Mutations in a minibinder designed against UPF0102 protein B6259_05065

The target is UPF0102 protein B6259_05065 from Oscillospiraceae.

Target sequence: MHRTGAVGEDFAAAYLQRKHCRIEARNYHSRYGEIDVIASNEIHLIFLEVKTRSANAMVSPLAAVTPQKQRRIFKTAQTYLMHFPTQLQPRFDVMGITVGKDGLTVLQYQYLKNAFTADGIS

Starting binder sequence: SLSPEQKELLERLKKRVGNTKNVDRLARALKKGDQEEIQAAQAEILKENGDAASPIIAELNVALLDEDQ

Predicted starting complex, target first:
């Protein structure tokens, strides 16, 4: 059976591909944490955090990514960049996905480009 | 009714599922713009087929939700 988290991640990957990004990695792990999707276009290397929630949640997806989580994402992105050097500009995005009662259907989404930066993490 | 993109995605989906009944249900719901039926049919396809269907369902949903107003 498919789970809510996998539905959200598949939706996020499809969204980025529709926006002409290449998916570089999914569920990338470091000793510091995990990044849900890493994607690229001609300008940016995008580190995307995907937050799936029920229809009754009214909170901004950025609010669900705490400063501590942002720091872990940043350190994980640094780990990725050490292994896979690039001239693309890093960008940290957040996608909020609202699912129905069964956890399987996407009802709405919000995509936040440049949701946070390294300056905001320190 | 159905856009060329929707027709293409439905055909791809039919090739990934063992039983096309819920894909046909989804096609009818898309023609009507019946959001409740679209969601119900997609949920049943995902329950029955899991990872085989999930990427195509995701593409369809992105197209539906990102479609310009």

All structures and effects on binding described here are computed estimates, not experimental measurements.

Step 1. Predicted affinity for the S54K/D66F variant goes down relative to the starting design, which remains the parent (the best design so far). In binder helix 4, Ser54 hydrogen-bonds to target His2 and Asp10, whereas Lys54 only grazes Asp10. Phe66 lies against target Tyr15, Arg18 and Lys19 but cannot form the salt bridges that Asp66 makes to the latter two. Binder Ala43 also loses target Leu104. Either mutation could be responsible, since both remove polar interactions.

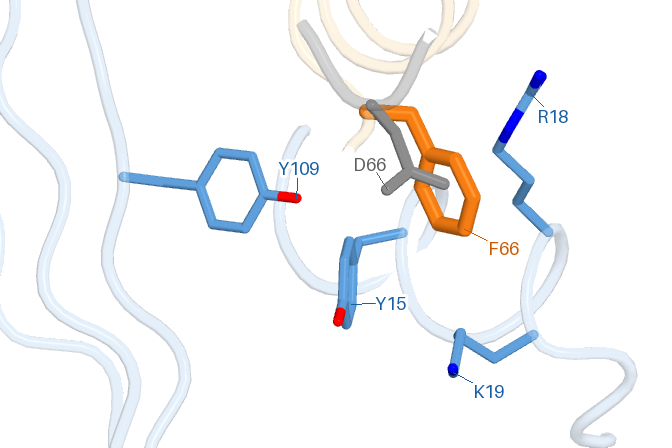
D66F with target Tyr15, Arg18, Lys19 and Tyr109; in close-ups the old side chain is gray, the new one orange and the target's residues blue. In every panel, a dashed line is a polar contact in that particular model; a bond that most other predictions lack is treated as absent in the text.

Step 2. The E5D/A63F variant is expected to bind about as tightly as the parent, and is not kept. Glu5, in binder helix 1, forms a salt bridge with target Arg18, while the shorter Asp5 has no stable target contact. Position 63 in helix 4 only brushes Arg18, whether Ala or Phe. The Glu5 bridge therefore seems dispensable, unless the two mutations offset each other.

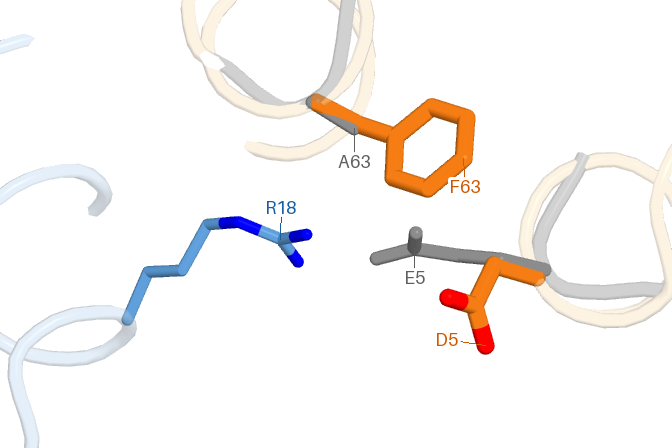
E5D and A63F with target Arg18.

Step 3. Judged against the parent, E59D confers diminished predicted binding and is discarded. Both Glu and Asp at this helix 4 position make only marginal contact with target Ala14, so local contacts do not explain the result. Binder Ala43 does lose its packing on target Leu104. Asp is a poorer helix former than Glu and may unsettle the helix.

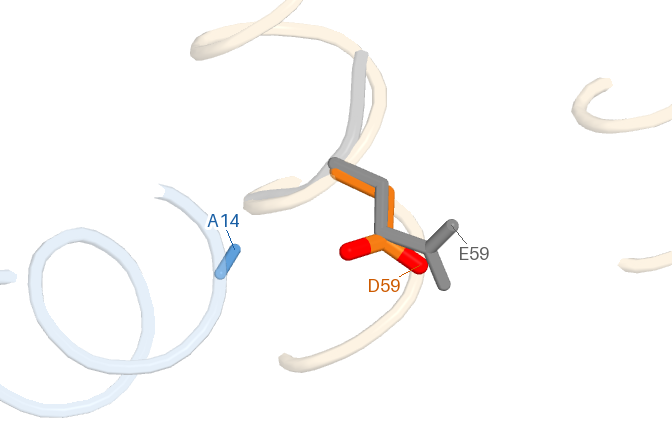
E59D with target Ala14.

Step 4. Predicted affinity for the E59Q variant stays about the same, and the parent is retained. Gln59 skims target Ala14 just as Glu59 does. Gln lacks the charge of Glu but has similar length and helix preference, which suggests that those properties matter more here than the charge.

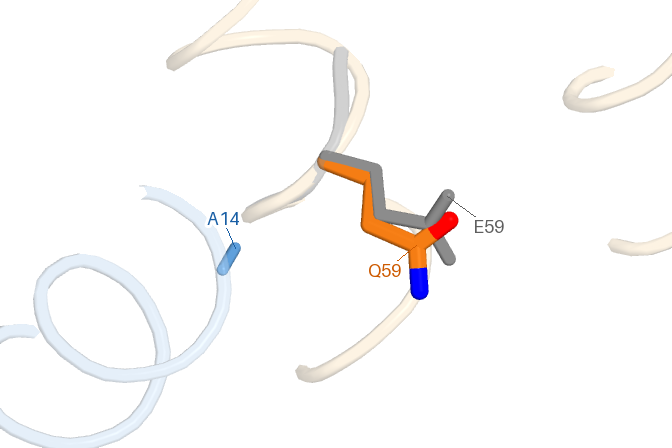
E59Q with target Ala14.

Step 5. The A58V variant is modelled as binding less tightly than the parent and is dropped. Ala58 in helix 4 packs against target Asp10, as does Val58. Elsewhere, binder Asp66 gains packing on target Arg18, but binder Gln39 and Ala43 lose target Thr105 and Leu104, respectively, and binder Ser54 loses its hydrogen bond to Asp10. The larger, branched side chain probably shifts the binder at a point of close approach.

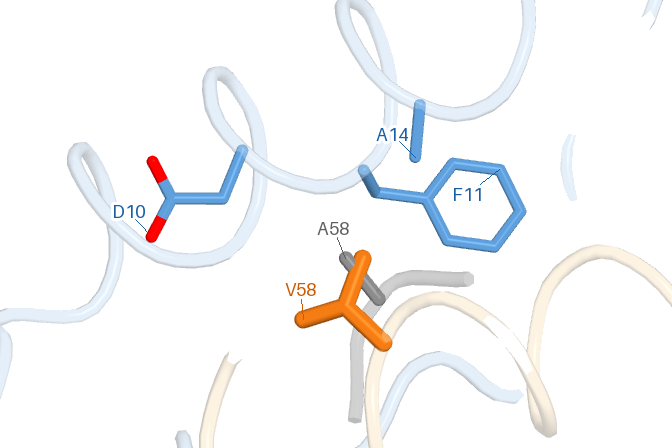
A58V with target Asp10, Phe11 and Ala14.

Step 6. Relative to the parent, L65I greatly diminishes predicted binding and is not kept. Leu65, in binder helix 4, reaches both Phe11 on a target helix and Val106, Leu107 and Tyr109 in and beside a target strand. Ile65 retains only Phe11 and Tyr109, and binder Gln39 also loses Leu107. Because Leu and Ile are isomers, shape is the likely cause: branching next to the backbone appears to fill this hydrophobic site poorly.

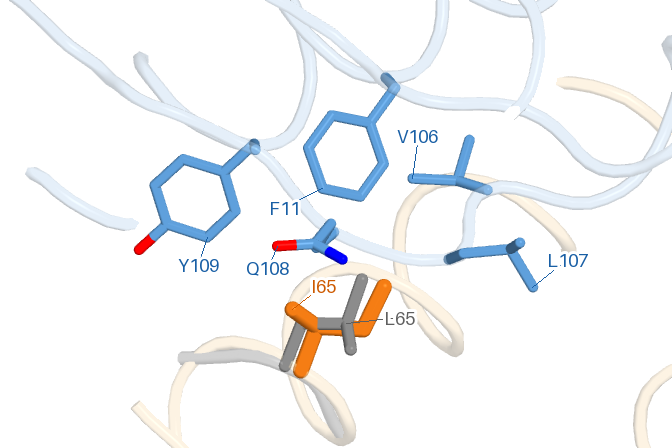
L65I with target Phe11, Val106, Leu107, Gln108 and Tyr109.

Step 7. Predicted affinity for the L46S variant goes down, leaving the parent unchanged. Leu46, in binder helix 3, packs against Leu104 in a target loop. The small, polar Ser46 hardly reaches that residue, and binder Ala43 loses it too. The target leucine apparently needs nonpolar cover that serine cannot provide.

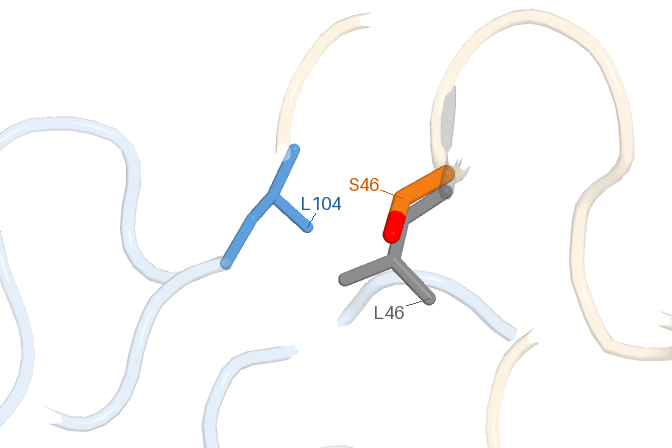
L46S with target Leu104.

Step 8. The L65F variant is predicted to bind more tightly than the parent and becomes the new parent. Phe65 keeps the contacts of Leu65 with target Phe11, Val106, Leu107 and Tyr109, and adds Gln108. Its broad ring plausibly fills the site better and suits the aromatic neighbours. Binder Asp66 gains packing on target Arg18, while binder Gln39 and Ala43 lose target Leu107 and Leu104, respectively. These helix 3 losses, also seen in earlier variants, thus need not signal weaker predicted binding.

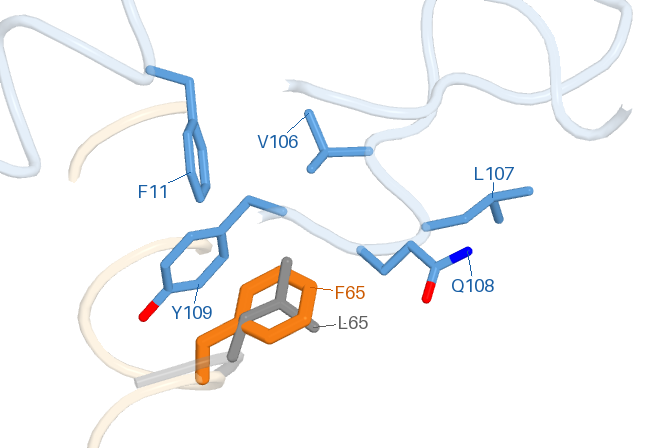
L65F with target Phe11, Val106, Leu107, Gln108 and Tyr109.

Step 9. Judged against the new parent, E5D/A63L confers essentially no change in predicted binding and is not adopted. Asp5 again gives up the salt bridge to target Arg18, which Leu63, like Ala63, scarcely touches. As in step 2, the binder seems to tolerate both the missing bridge and a larger hydrophobic side chain at the edge of the interface.

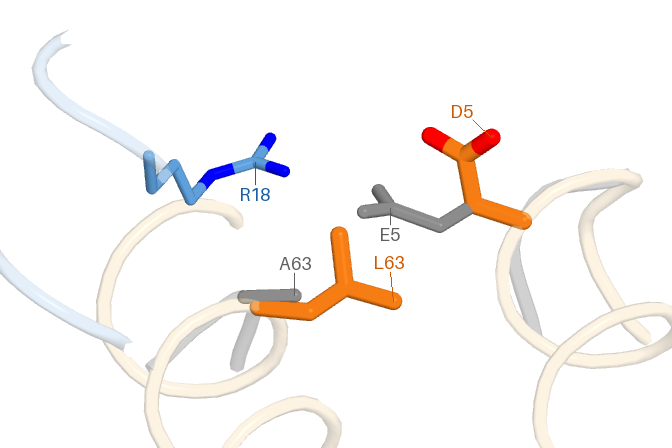
E5D and A63L with target Arg18.

Step 10. Predicted affinity for the S54R variant goes down, and Ser54 is retained. In place of the serine's hydrogen bonds to target His2 and Asp10, Arg54 packs along target Ala6, Val7 and Asp10 and forms a salt bridge with Asp10. The added contacts do not account for the decline. A long, flexible side chain may be costly to accommodate where a small hydroxyl already reaches the target.

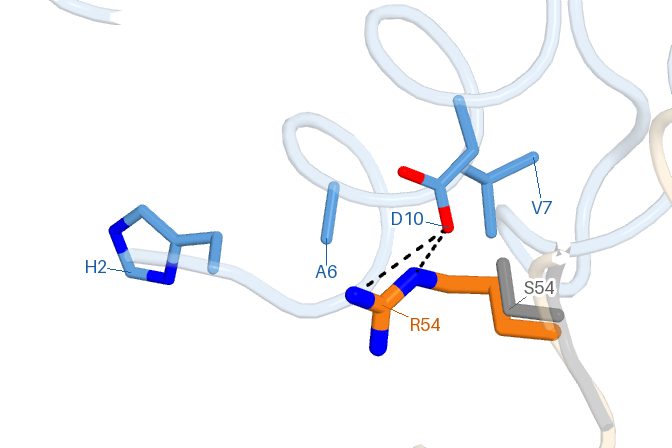
S54R with target His2, Ala6, Val7 and Asp10.

Step 11. The D51G/E59F variant is expected to bind less tightly than the parent and is set aside. Asp51, in the binder loop before helix 4, hydrogen-bonds to target His2, whereas Gly51 makes no lasting contact. Phe59 gains packing on target Ala14 and Gln17. The lost bond, a more flexible loop or the lower helix preference of Phe could each contribute, and the variant does not separate them.

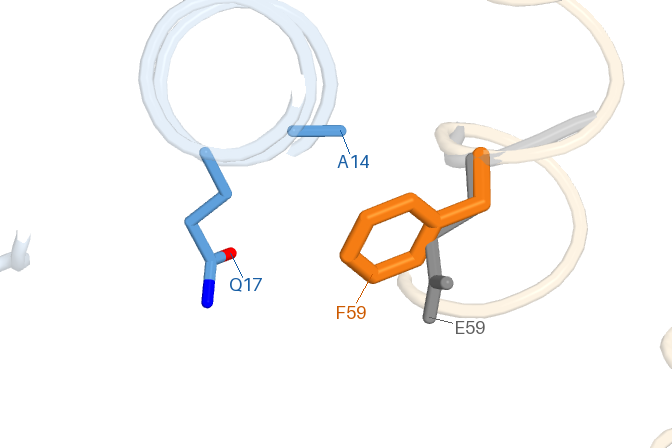
E59F with target Ala14 and Gln17.

Step 12. Compared with the parent, E5D/E59V confers diminished predicted binding and is discarded. Asp5 lacks the bridge to target Arg18, and Val59 remains only marginally in touch with target Ala14. Since both earlier E5D variants resemble their parents in outcome, Val59 is the likelier cause, although it is not tested alone. Like Asp, Val favors helices less than Glu or Gln does.

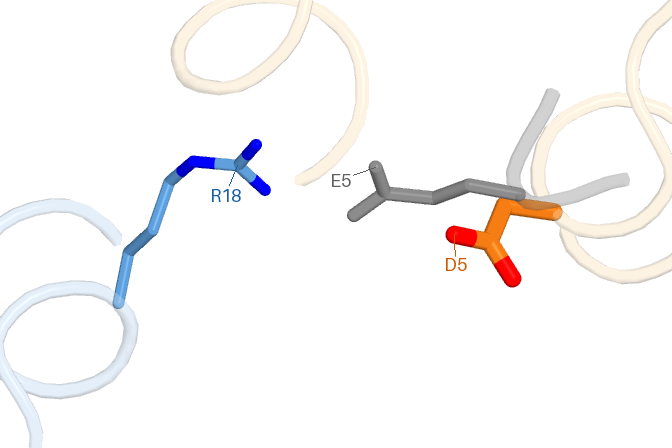
E5D with target Arg18.

Step 13. Predicted affinity for the A63G/F65Y variant goes down sharply, so the parent stands. Tyr65 still packs on target Phe11 and Tyr109, but exchanges packing on Val106, Leu107 and Gln108 for hydrogen bonds to the backbone of Val106 and Leu107. Gly63 stays at the fringe of target Arg18, and binder Asp66 gains a salt bridge with target Lys19. The hydroxyl may displace a well-fitted ring, glycine may weaken helix 4, or both.

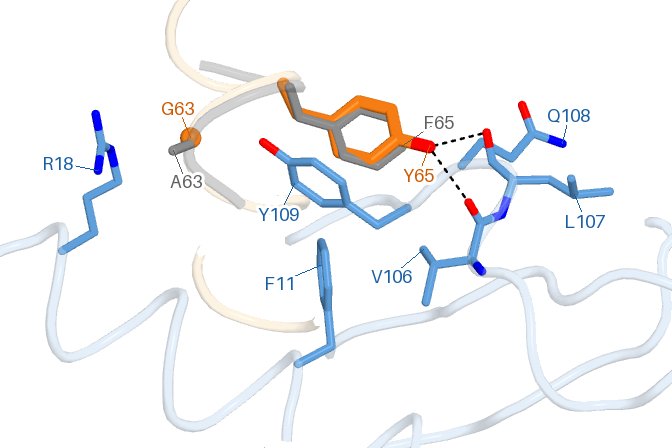
F65Y and A63G with target Phe11, Arg18, Val106, Leu107, Gln108 and Tyr109.

Step 14. The K47R/D68Q variant is predicted to bind more tightly than the parent and replaces it, carrying Phe65 forward. In binder helix 3, Arg47 preserves the packing of Lys47 on target Leu104 and adds a salt bridge to Asp102 in the same loop. Position 68, near the end of helix 4, has no persistent target contact as Asp or Gln. The new bridge is a plausible explanation, but neither mutation is isolated, and Gln68 could act through charge or helix stability.

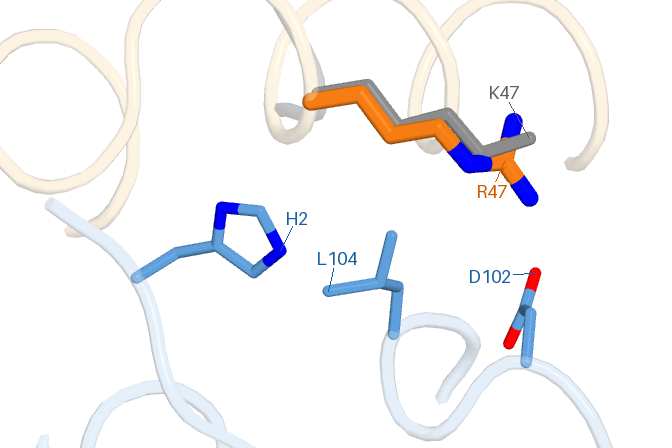
K47R with target His2, Asp102 and Leu104.

Step 15. Judged against this parent, A43I/S54Y confers greatly diminished predicted binding and is dropped. In the parent, binder Ala43 rests on target Leu104 and binder Ser54 hydrogen-bonds to target Asp10. The variant cannot be placed reliably on the target, so its contacts are unknown. Both mutations enlarge small interface residues, making crowding a reasonable guess at either site.

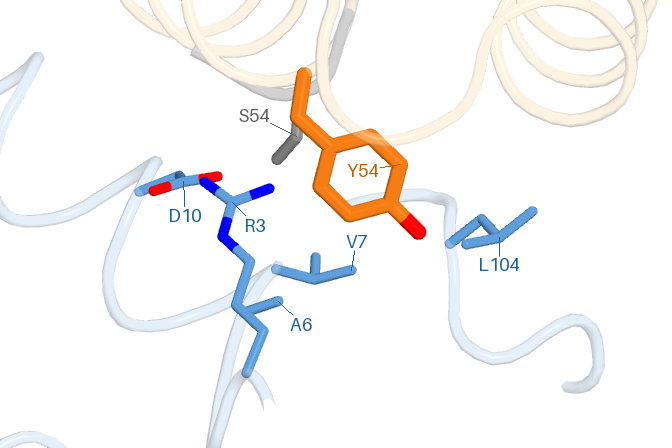
S54Y with target Arg3, Ala6, Val7, Asp10 and Leu104.

Step 16. Predicted affinity for the S54R/D66E variant falls steeply, and neither mutation is kept. Arg54 again replaces the serine's hydrogen bond to target Asp10 with a salt bridge and packing on Ala6, Val7 and Asp10. Glu66 packs on target Arg18 as Asp66 does, but its salt bridge goes to Lys19 instead of Arg18. Preserving the negative charge thus does not preserve the pairing.

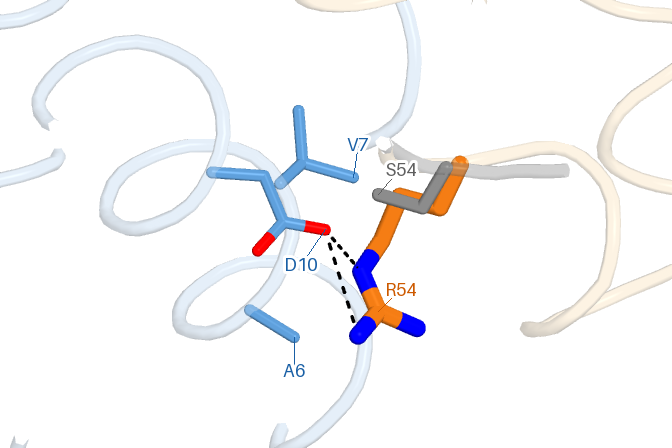
S54R with target Ala6, Val7 and Asp10.

Step 17. The S54R variant of the current parent is modelled as binding less tightly and is discarded. Arg54 makes the same contacts with target Ala6, Val7 and Asp10 as before, and the outcome repeats step 10. The drop is smaller than in step 16, which suggests that D66E adds a penalty of its own there, perhaps through the lost bridge to target Arg18.

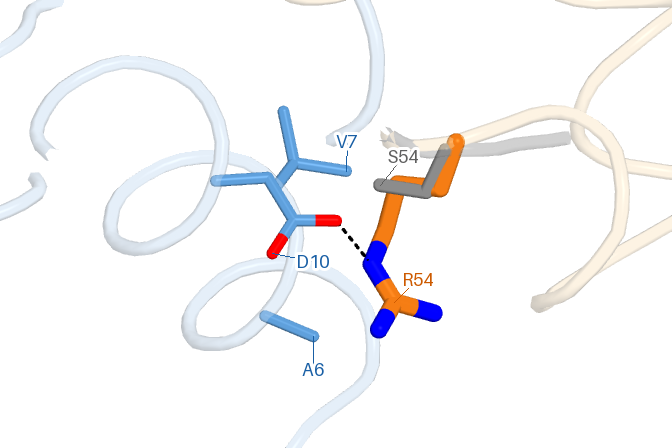
S54R with target Ala6, Val7 and Asp10.

Step 18. Relative to the parent, Q39R leaves predicted binding about the same and is not adopted. Gln39, in binder helix 3, packs on target Thr105, and Arg39 extends this contact to Leu107. Neither target residue offers a complementary charge, which may be why the extra reach brings no clear benefit.

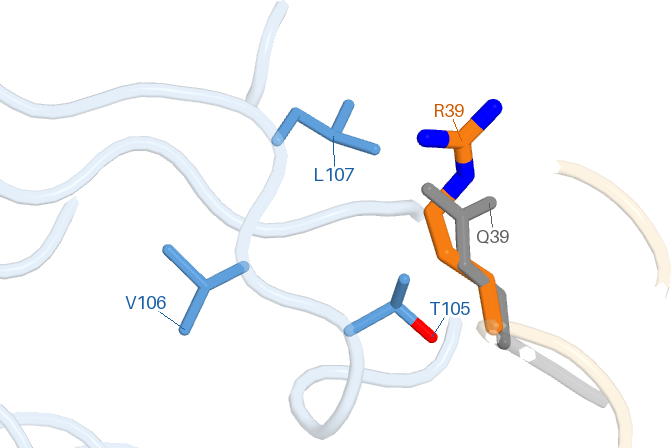
Q39R with target Thr105, Val106 and Leu107.

Step 19. Predicted affinity for the A58V/A63D variant goes down sharply, and the parent is retained. Binder Ala58 packs on target Asp10 and binder Ala63 grazes target Arg18, but the variant has no dependable bound arrangement from which to read new contacts. Val58 is already unfavorable alone in step 5, and Asp63 may further destabilize helix 4. Their shares of the loss are unresolved.

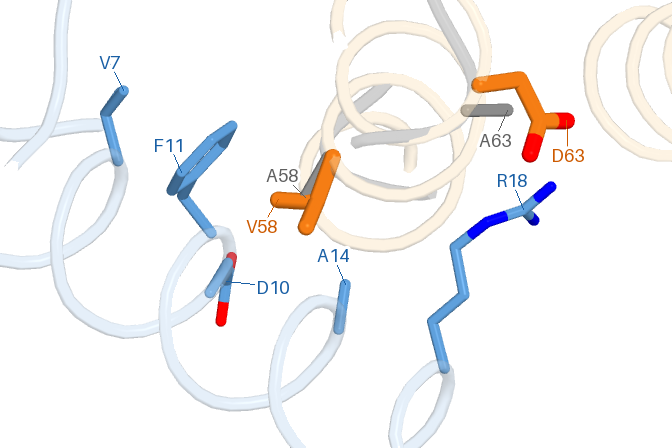
A58V and A63D, laid onto the earlier design's pose, with target Val7, Asp10, Phe11, Ala14 and Arg18.

The best design overall is the step 14 variant, which carries K47R, L65F and D68Q. Its interface is modelled with confidence, and its predicted binding is far better than that of the starting design.

Final binder sequence: SLSPEQKELLERLKKRVGNTKNVDRLARALKKGDQEEIQAAQAEILRENGDAASPIIAELNVALFDEQQ

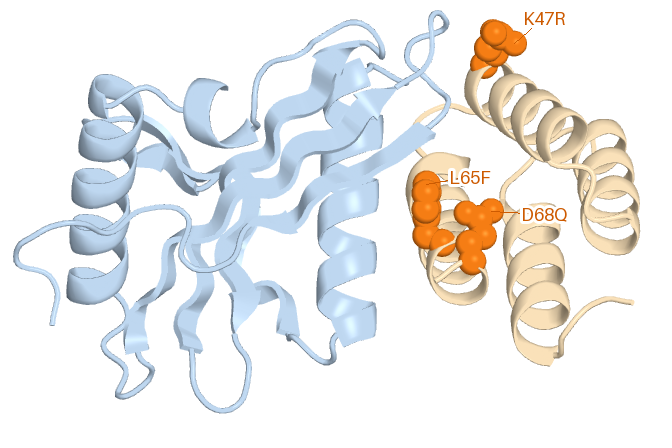
The final complex, with the target pale blue, the binder pale orange and side chains that differ from the start as orange spheres.

Against this target, the predictions favor an interface carried mainly by binder helix 4. Position 65 is best served by Phe, spanning target Phe11 and Val106 through Tyr109. Binder Asn61 and Val62, which are not varied, also cover Phe11, and Val62 extends to target Ala14, Tyr15 and Arg18. Small residues are preferred opposite target Asp10, with Ser at 54 to hydrogen-bond and Ala at 58 to pack closely. Asp at 66 pairs with target Arg18, and Glu or Gln suits position 59.

On helix 3, the predictions favor nonpolar cover for target Leu104, notably from Leu46 with Ala43 alongside. Arg47 adds a bridge to target Asp102, though its benefit is seen only together with Gln68. Position 39 accepts Gln or Arg, and variants combining Asp5 with Phe or Leu at 63 are tolerated.

The predictions argue against Ile at 65, Ser at 46, Val at 58, Asp at 59 and Arg at 54, each tested alone. Combined mutations also cast doubt on other large residues at 54, Tyr at 65, replacements for Asp66, and poor helix formers within helix 4. Additional contacts, even a salt bridge, do not by themselves ensure better predicted binding.